# Designing a minibinder for a Dietzia flavodoxin domain-containing protein

The target is a flavodoxin domain-containing protein from Dietzia.

Target sequence: MNALVVYESAWGNPRLVAEAISDGLSPHLTAEVVAAHEAPPLAELTVDLLVVGAPTHAFGLPRDGTREDAHARGGELIPSGVREWLDAAGPASLAVATFDTHVRHPDLPGHAGKKAAKKLRKLGCHP

Starting binder: RPYMETFTIVLDADDPEARLAEAGRILGRLILLYVARARDRGGPPDDEPPTFTPEQLRAALAEAEAQ

Predicted structure:
Amino acid sequence: MNALVVYESAWGNPRLVAEAISDGLSPHLTAEVVAAHEAPPLAELTVDLLVVGAPTHAFGLPRDGTREDAHARGGELIPSGVREWLDAAGPASLAVATFDTHVRHPDLPGHAGKKAAKKLRKLGCHP
Amino acid sequence: RPYMETFTIVLDADDPEARLAEAGRILGRLILLYVARARDRGGPPDDEPPTFTPEQLRAALAEAEAQ
């Protein structure tokens, strides 16, 4: 069984979590980790499990404005991320899980993982 | 059957990398174990994703493995 973990990270926390998820899967699944801007198109994936993760920004998944805010505060500038990867995707039928990291301060509204899961369900993916 | 679950990991700004790595490994194990039971442990309502500190992830895994 194979898995792919796709992540977006400006500060390193979601990347660290994504890599650790791969370690936790590895006794039972062969897992690879890739940043969203380097990931293959969703419709081309043949893995048994897709895990998608992102930091929670205001009202959910990062977007251009919130990524610029993160960069202004010292984070890496990410040219495109999970939102764009999913919005460009065609239909797919993959088993999926999502995660987000939520920093207690500032406590932003929304859940990036929930937004990613909603997009994946709309594309045909399933629990 | 494959199962989709959404997980929120709550962090403090100064959490050490070792805590994040442990949380991630535990989450990988929970995904493998079809973790539907986060709600049963008093998690959020069905239309909200479960939210975990690293300590809560450890407890969820222990409970799932006991079943």

Every structure and binding effect described here is a computational prediction, not a measurement.

## The binder's first strand and its neighbours

What happens to affinity when Thr6His and Leu20Gln enter the binder?

Prediction: Affinity holds about steady, so the starting design remains the baseline, the best design so far. His6 trades threonine's hydrogen bond to target Thr98 for one to the backbone of target Lys114. On the binder's helix, Gln20 hydrogen-bonds to target Asn13, where leucine simply packed. These new bonds bring no net gain.

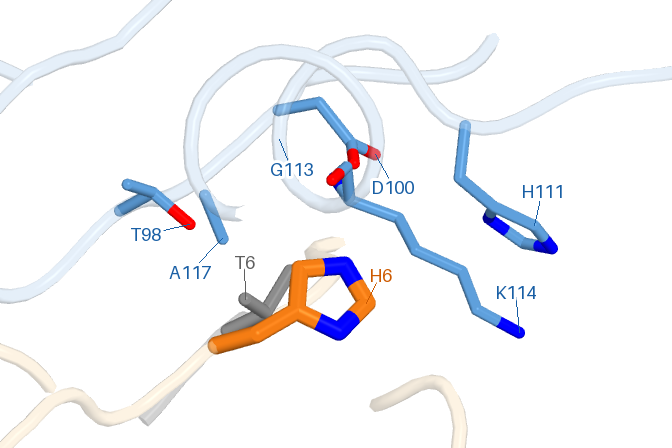
Thr6His, with the old side chain gray, the new one orange and target residues, including Thr98, Gly113 and Lys114, blue. Dashes in these pictures mark polar contacts in a single prediction; the text follows the consensus of the predictions, so the two can differ.

Are Gly28Phe and Pro49Tyr expected to enhance or reduce affinity?

Prediction: They reduce it and are dropped. The mutant cannot be placed reliably on the target, so its contacts are unknown. Binder Gly28 sits close to target Ile21, Gly24 and Leu25, where a ring may not fit, but the loop replacement at 49 could also contribute.

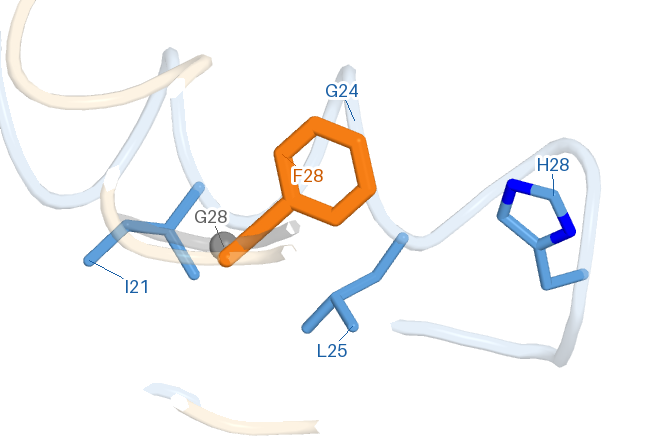
Gly28Phe beside target Ile21, Gly24, Leu25 and His28.

Does the Met4Val mutant outperform the baseline at binding?

Prediction: No, they perform alike. The shorter strand residue still reaches target Val96, Ala117 and Arg121, and losing target Pro127 has little apparent cost. Met4 stays.

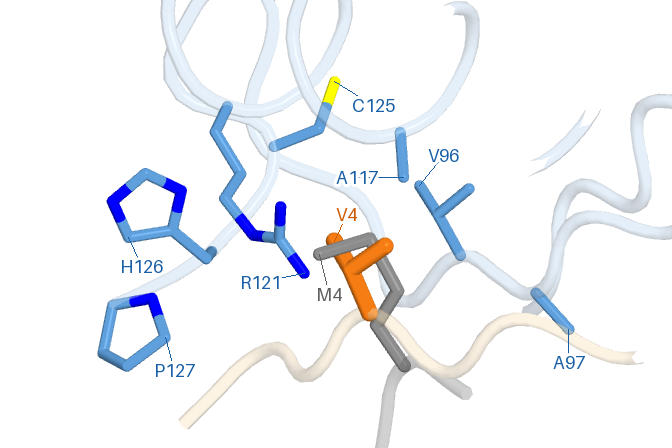
Met4Val among target Val96, Ala117, Arg121 and Pro127.

How does affinity respond to Tyr3Phe and Thr6Val?

Prediction: It rises, and this mutant becomes the baseline. Binder position 3 exchanges packing against target Pro127 for a backbone hydrogen bond with target Val96. Val6 stays against target Gly113 but loses the bond to Thr98 and the contact with Lys114. Longer strand pairing may explain the gain, though neither replacement is tested alone.

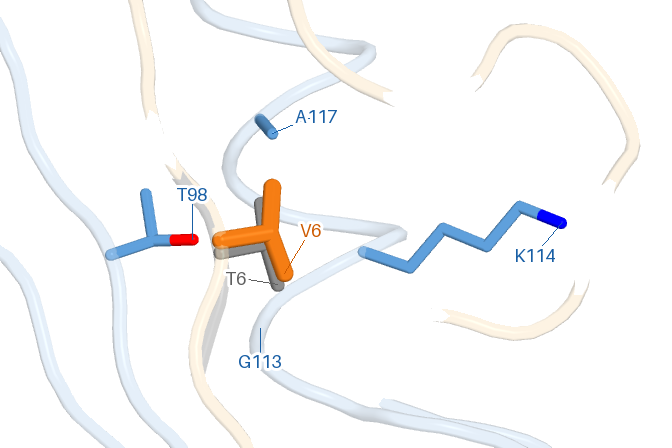
Thr6Val near target Thr98, Gly113 and Lys114.

Should Met4Leu, Phe7His and Arg25Ala enhance affinity or reduce it?

Prediction: Neither, and the baseline stands. Leu4 gives up methionine's packing against target Ala117, Leu120 and Arg121, His7 loses target Phe99 and Asp100, and Ala25 on the helix only grazes the target. The binder also shifts. The contacts do not explain why these losses cost so little.

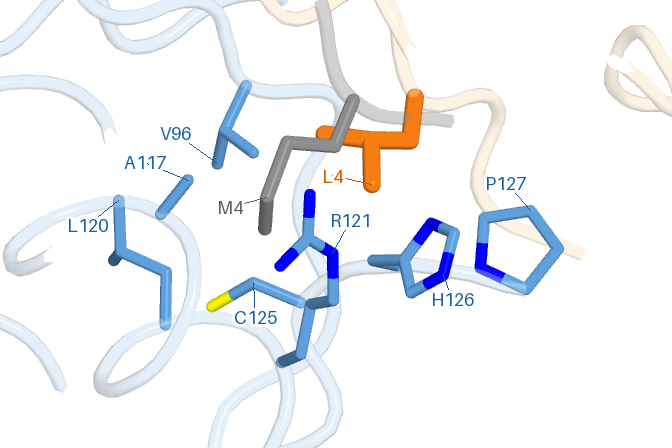
Met4Leu with target Val96, Ala117, Leu120, Arg121 and His126.

## The binder's loops, helix and strand ends

Does Pro49Leu bind better than the baseline?

Prediction: No, about equally, so proline stays. Either residue rests against target His111, but in the mutant the backbones of binder Asp46 and Asp47 lose their hydrogen bonds to target Lys114.

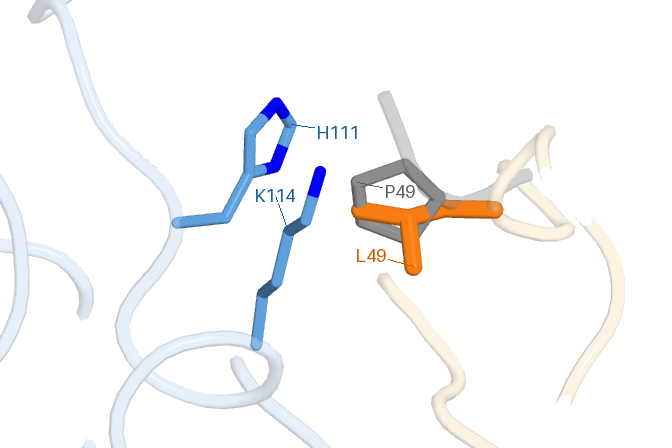
Pro49Leu beside target His111 and Lys114.

What do Leu11Phe and Gly42Asn do to affinity?

Prediction: It barely moves, and neither is kept. Phe11 preserves the strand's backbone bonds to target His102 and Arg104 and adds packing against His102 and Val103, without evident benefit. Binder loop position 42 has no lasting contact in either form.

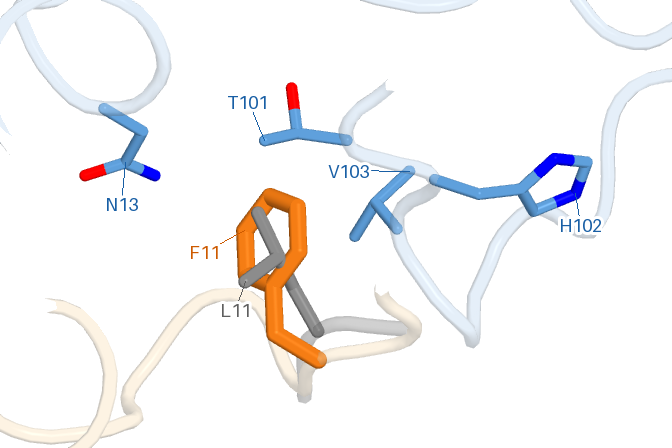
Leu11Phe among target Asn13, Thr101, His102 and Val103.

Is the combination of Ile26Ala, Leu32Phe and Pro50Gln expected to enhance or reduce affinity?

Prediction: It enhances it, and all three join the baseline. On the helix, Phe32 keeps leucine's contacts with target His28 and Leu29 but loses Leu25, while binder Val35 gains target Leu49. The ring may suit this surface. Binder positions 26 and 50 make no stable target contact but could act through the fold, so the credit cannot be assigned.

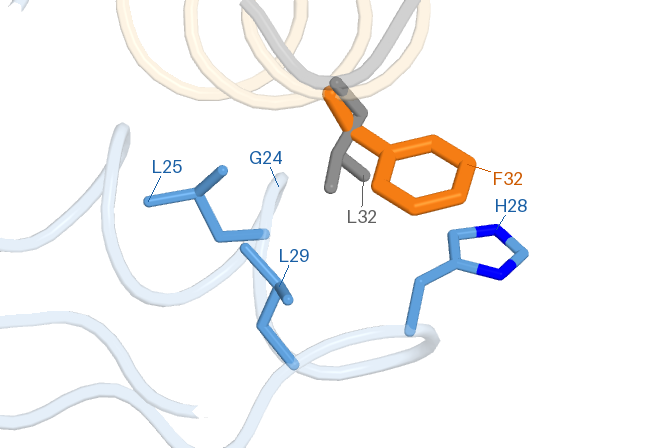
Leu32Phe beside target Leu25, His28 and Leu29.

Does a mutant with Pro2Asp, Gly28Thr and Pro49Gln outperform the baseline?

Prediction: No, it underperforms by a wide margin and is discarded. Asp2 loses proline's packing against target His126. Yet Thr28 packs into the site glycine only brushed and hydrogen-bonds to the backbone of target Ile21, while Gln49 bonds to target His111. Crowding at binder position 28 would fit both this and the Gly28Phe mutant, but neither isolates it.

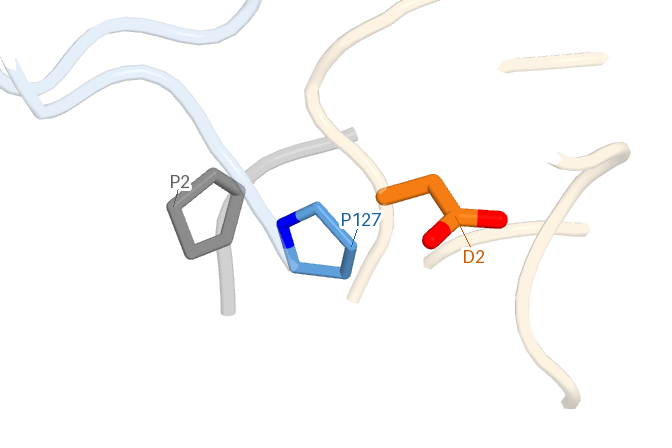
Pro2Asp near target Pro127, with the old binder overlaid on the new pose.

What happens to affinity with Ala21Ser?

Prediction: It holds steady, and alanine stays. This helix position skims target Leu16 and Ala20 as alanine and only Ala20 as serine, so the hydroxyl probably has little to engage.

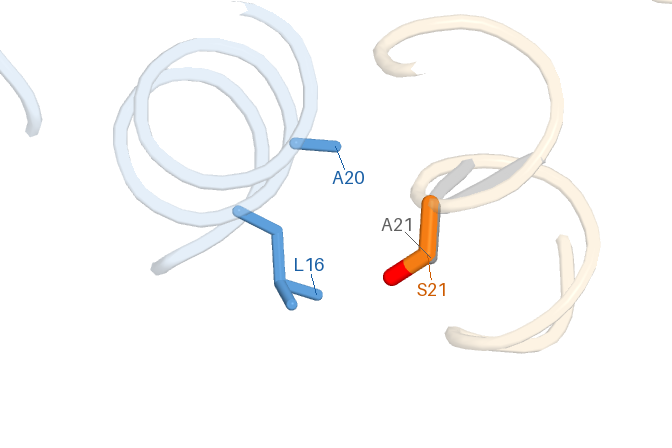
Ala21Ser near target Leu16 and Ala20.

Should Pro2Phe and Thr8Tyr strengthen or weaken binding?

Prediction: They weaken it and are dropped. Phe2 leaves target His126 for a hydrophobic patch including Leu94, Val96 and Leu120. Tyr8 hydrogen-bonds to target His102 but loses threonine's bonds to Asp100 and His111. That polar site may prefer a small hydroxyl-bearing residue, although either replacement could be responsible.

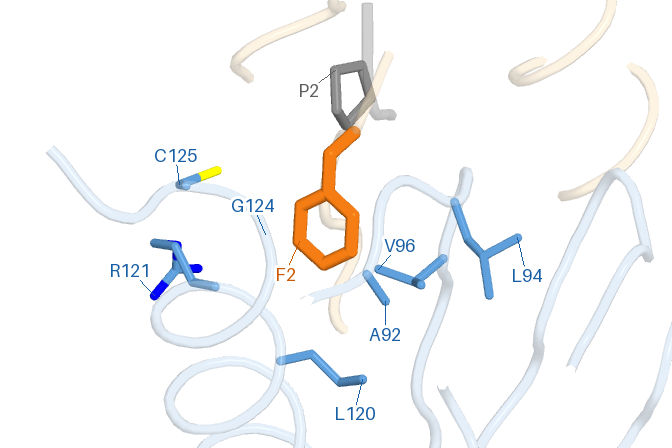
Pro2Phe among target Leu94, Val96, Leu120 and Gly124.

Does the mutant carrying Glu17Ser and Ile31Val outperform the baseline?

Prediction: No, they perform alike, and the baseline is unchanged. On the helix, Ser17 largely withdraws from target Leu16, while Val31 retains isoleucine's contacts with target Leu49 and Ala97. A smaller aliphatic side chain seems sufficient there.

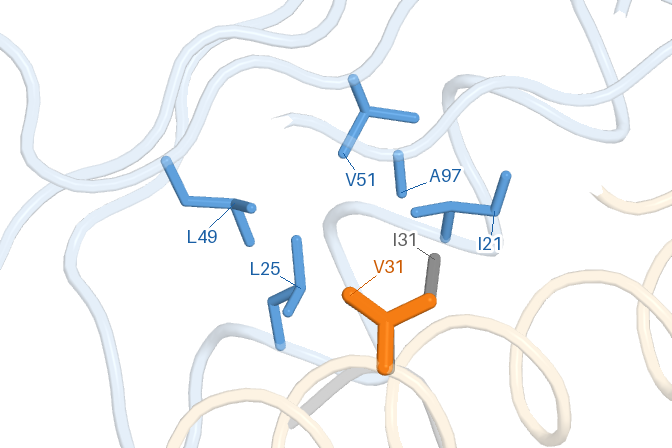
Ile31Val near target Leu49, Val51 and Ala97.

How does affinity change with Asp12Glu?

Prediction: Hardly at all, so aspartate stays. Both acids form a salt bridge from this binder loop to target Arg104, and glutamate's additional packing brings no clear advantage.

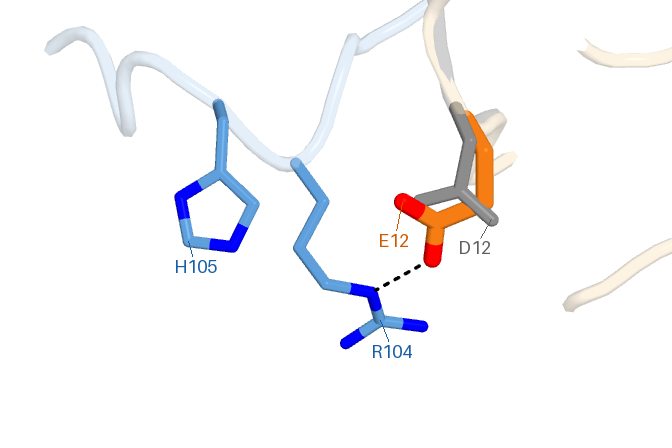
Asp12Glu beside target Arg104 and His105.

## The target's edge strand and flanking surfaces

Are Ile9Arg and Asp47Trp expected to enhance or reduce affinity?

Prediction: They reduce it, and neither is kept. Ile9 pairs through its backbone with target Asp100 and His102, whereas Arg9 bonds to target His102, Gly110 and His111 in a shifted pose. In the loop, Trp47 forfeits aspartate's salt bridge to target Arg121. Disturbed pairing and the lost bridge are both plausible causes.

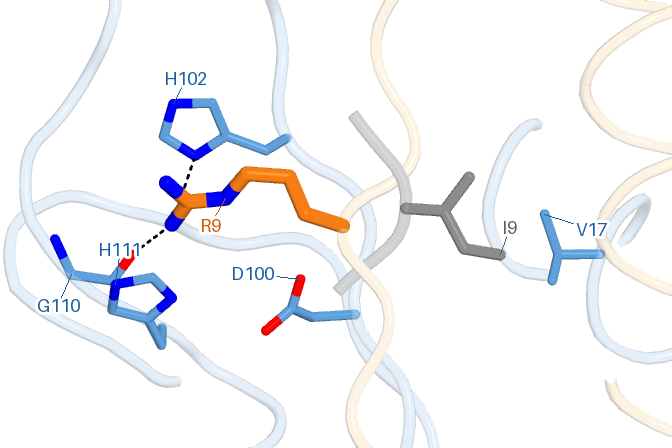
Ile9Arg with target Asp100, His102, Gly110 and His111.

Does Pro49Leu, made on the current baseline, outperform it?

Prediction: Yes, and it becomes the new baseline. Leucine touches target His111 and Lys114, just as proline does. The gains lie elsewhere: binder Phe3 adds a backbone bond to target His126, and binder Met4 and Asp47 reach target Pro127. Since this replacement was neutral earlier, its benefit appears to depend on the intervening changes at 26, 32 and 50.

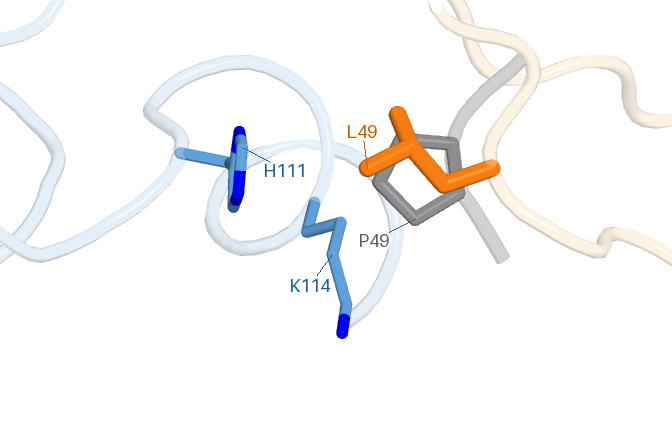
Pro49Leu with target His111 and Lys114.

What happens to affinity with Leu11Met, Leu20Glu and Ile31Tyr?

Prediction: It falls sharply, and the baseline stands. Met11 keeps its backbone bonds but loses target Thr101. Glu20 bonds to target Asn13 but leaves Val17. Tyr31 loses target Leu49 and reaches Ile21, Val51 and the Thr98 backbone. Putting a charge and a bulky polar ring against largely hydrophobic surfaces may cost more than the new bonds return.

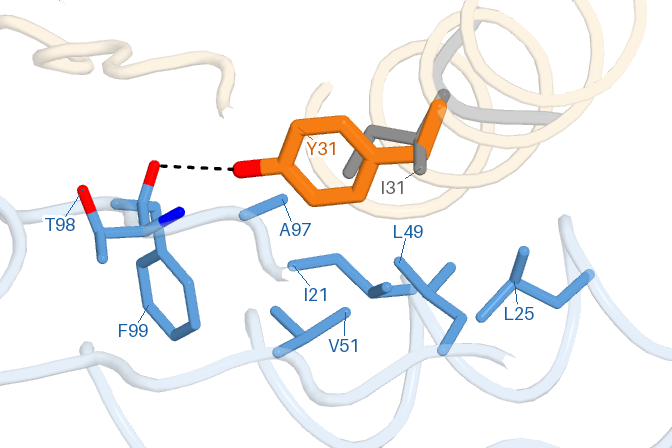
Ile31Tyr among target Ile21, Leu49, Val51, Ala97 and Thr98.

Should Met4Thr, Phe32Met and Arg39Trp enhance affinity or reduce it?

Prediction: They reduce it greatly and are discarded. Thr4 bonds to the backbone of target Val96 but loses methionine's reach to Ala117, Leu120 and Arg121. Met32 retains target His28 and Leu29, while Trp39 loses target Met1. The Met4Leu mutant shed similar packing without a penalty, so that loss alone may not explain the drop.

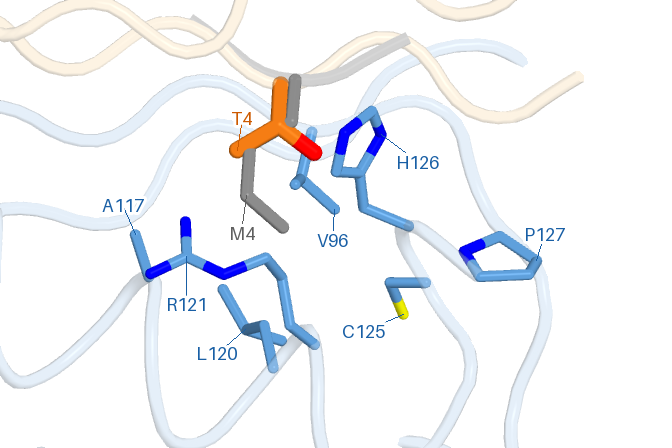
Met4Thr with target Val96, Ala117, Leu120, Arg121 and His126.

## The whole interface

The best design carries Tyr3Phe, Thr6Val, Ile26Ala, Leu32Phe, Pro49Leu and Pro50Gln, and is predicted to bind far better than the start.

Final binder: RPFMEVFTIVLDADDPEARLAEAGRALGRLIFLYVARARDRGGPPDDELQTFTPEQLRAALAEAEAQ

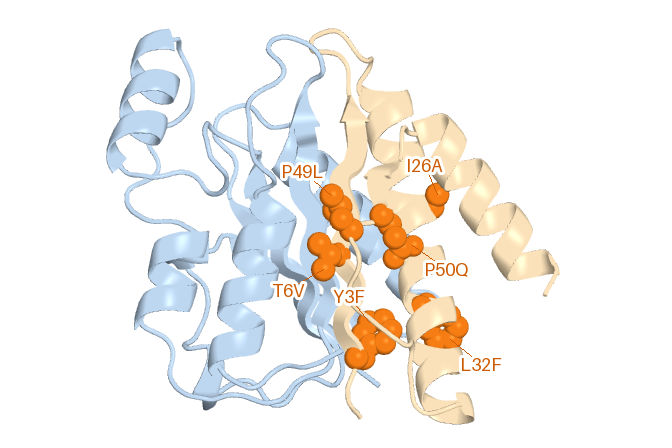
The final complex, with the target pale blue, the binder pale orange and side chains that differ from the start as orange spheres.

The predictions favor a binder strand, positions 3 to 11, whose backbone pairs with target Val96 through Arg104. Hydrophobic Phe3 and Val6 work as a pair, and Met4 packs broadly, though valine is tolerated. Small, polar Thr8 suits target Asp100 and His111, and Ile9 preserves the pairing. Acidic residues at binder positions 12 and 47 meet target Arg104 and Arg121.

On the binder's helix, the favored pattern is leucine at 20, glycine at 28, a branched aliphatic residue at 31, and phenylalanine at 32 against target His28 and Leu29. With Ala26, Phe32 and Gln50 in place, the loop favors Leu49 beside target His111 and Lys114.

The warnings all come from combined replacements and are less certain. The predictions disfavor mutants with larger residues at binder position 28, tyrosine at 8 or 31, arginine at 9, glutamate at 20, threonine at 4, or tryptophan at 39 or 47. Several of these gain hydrogen bonds while losing predicted affinity, which suggests that fit matters more here than added polar contacts.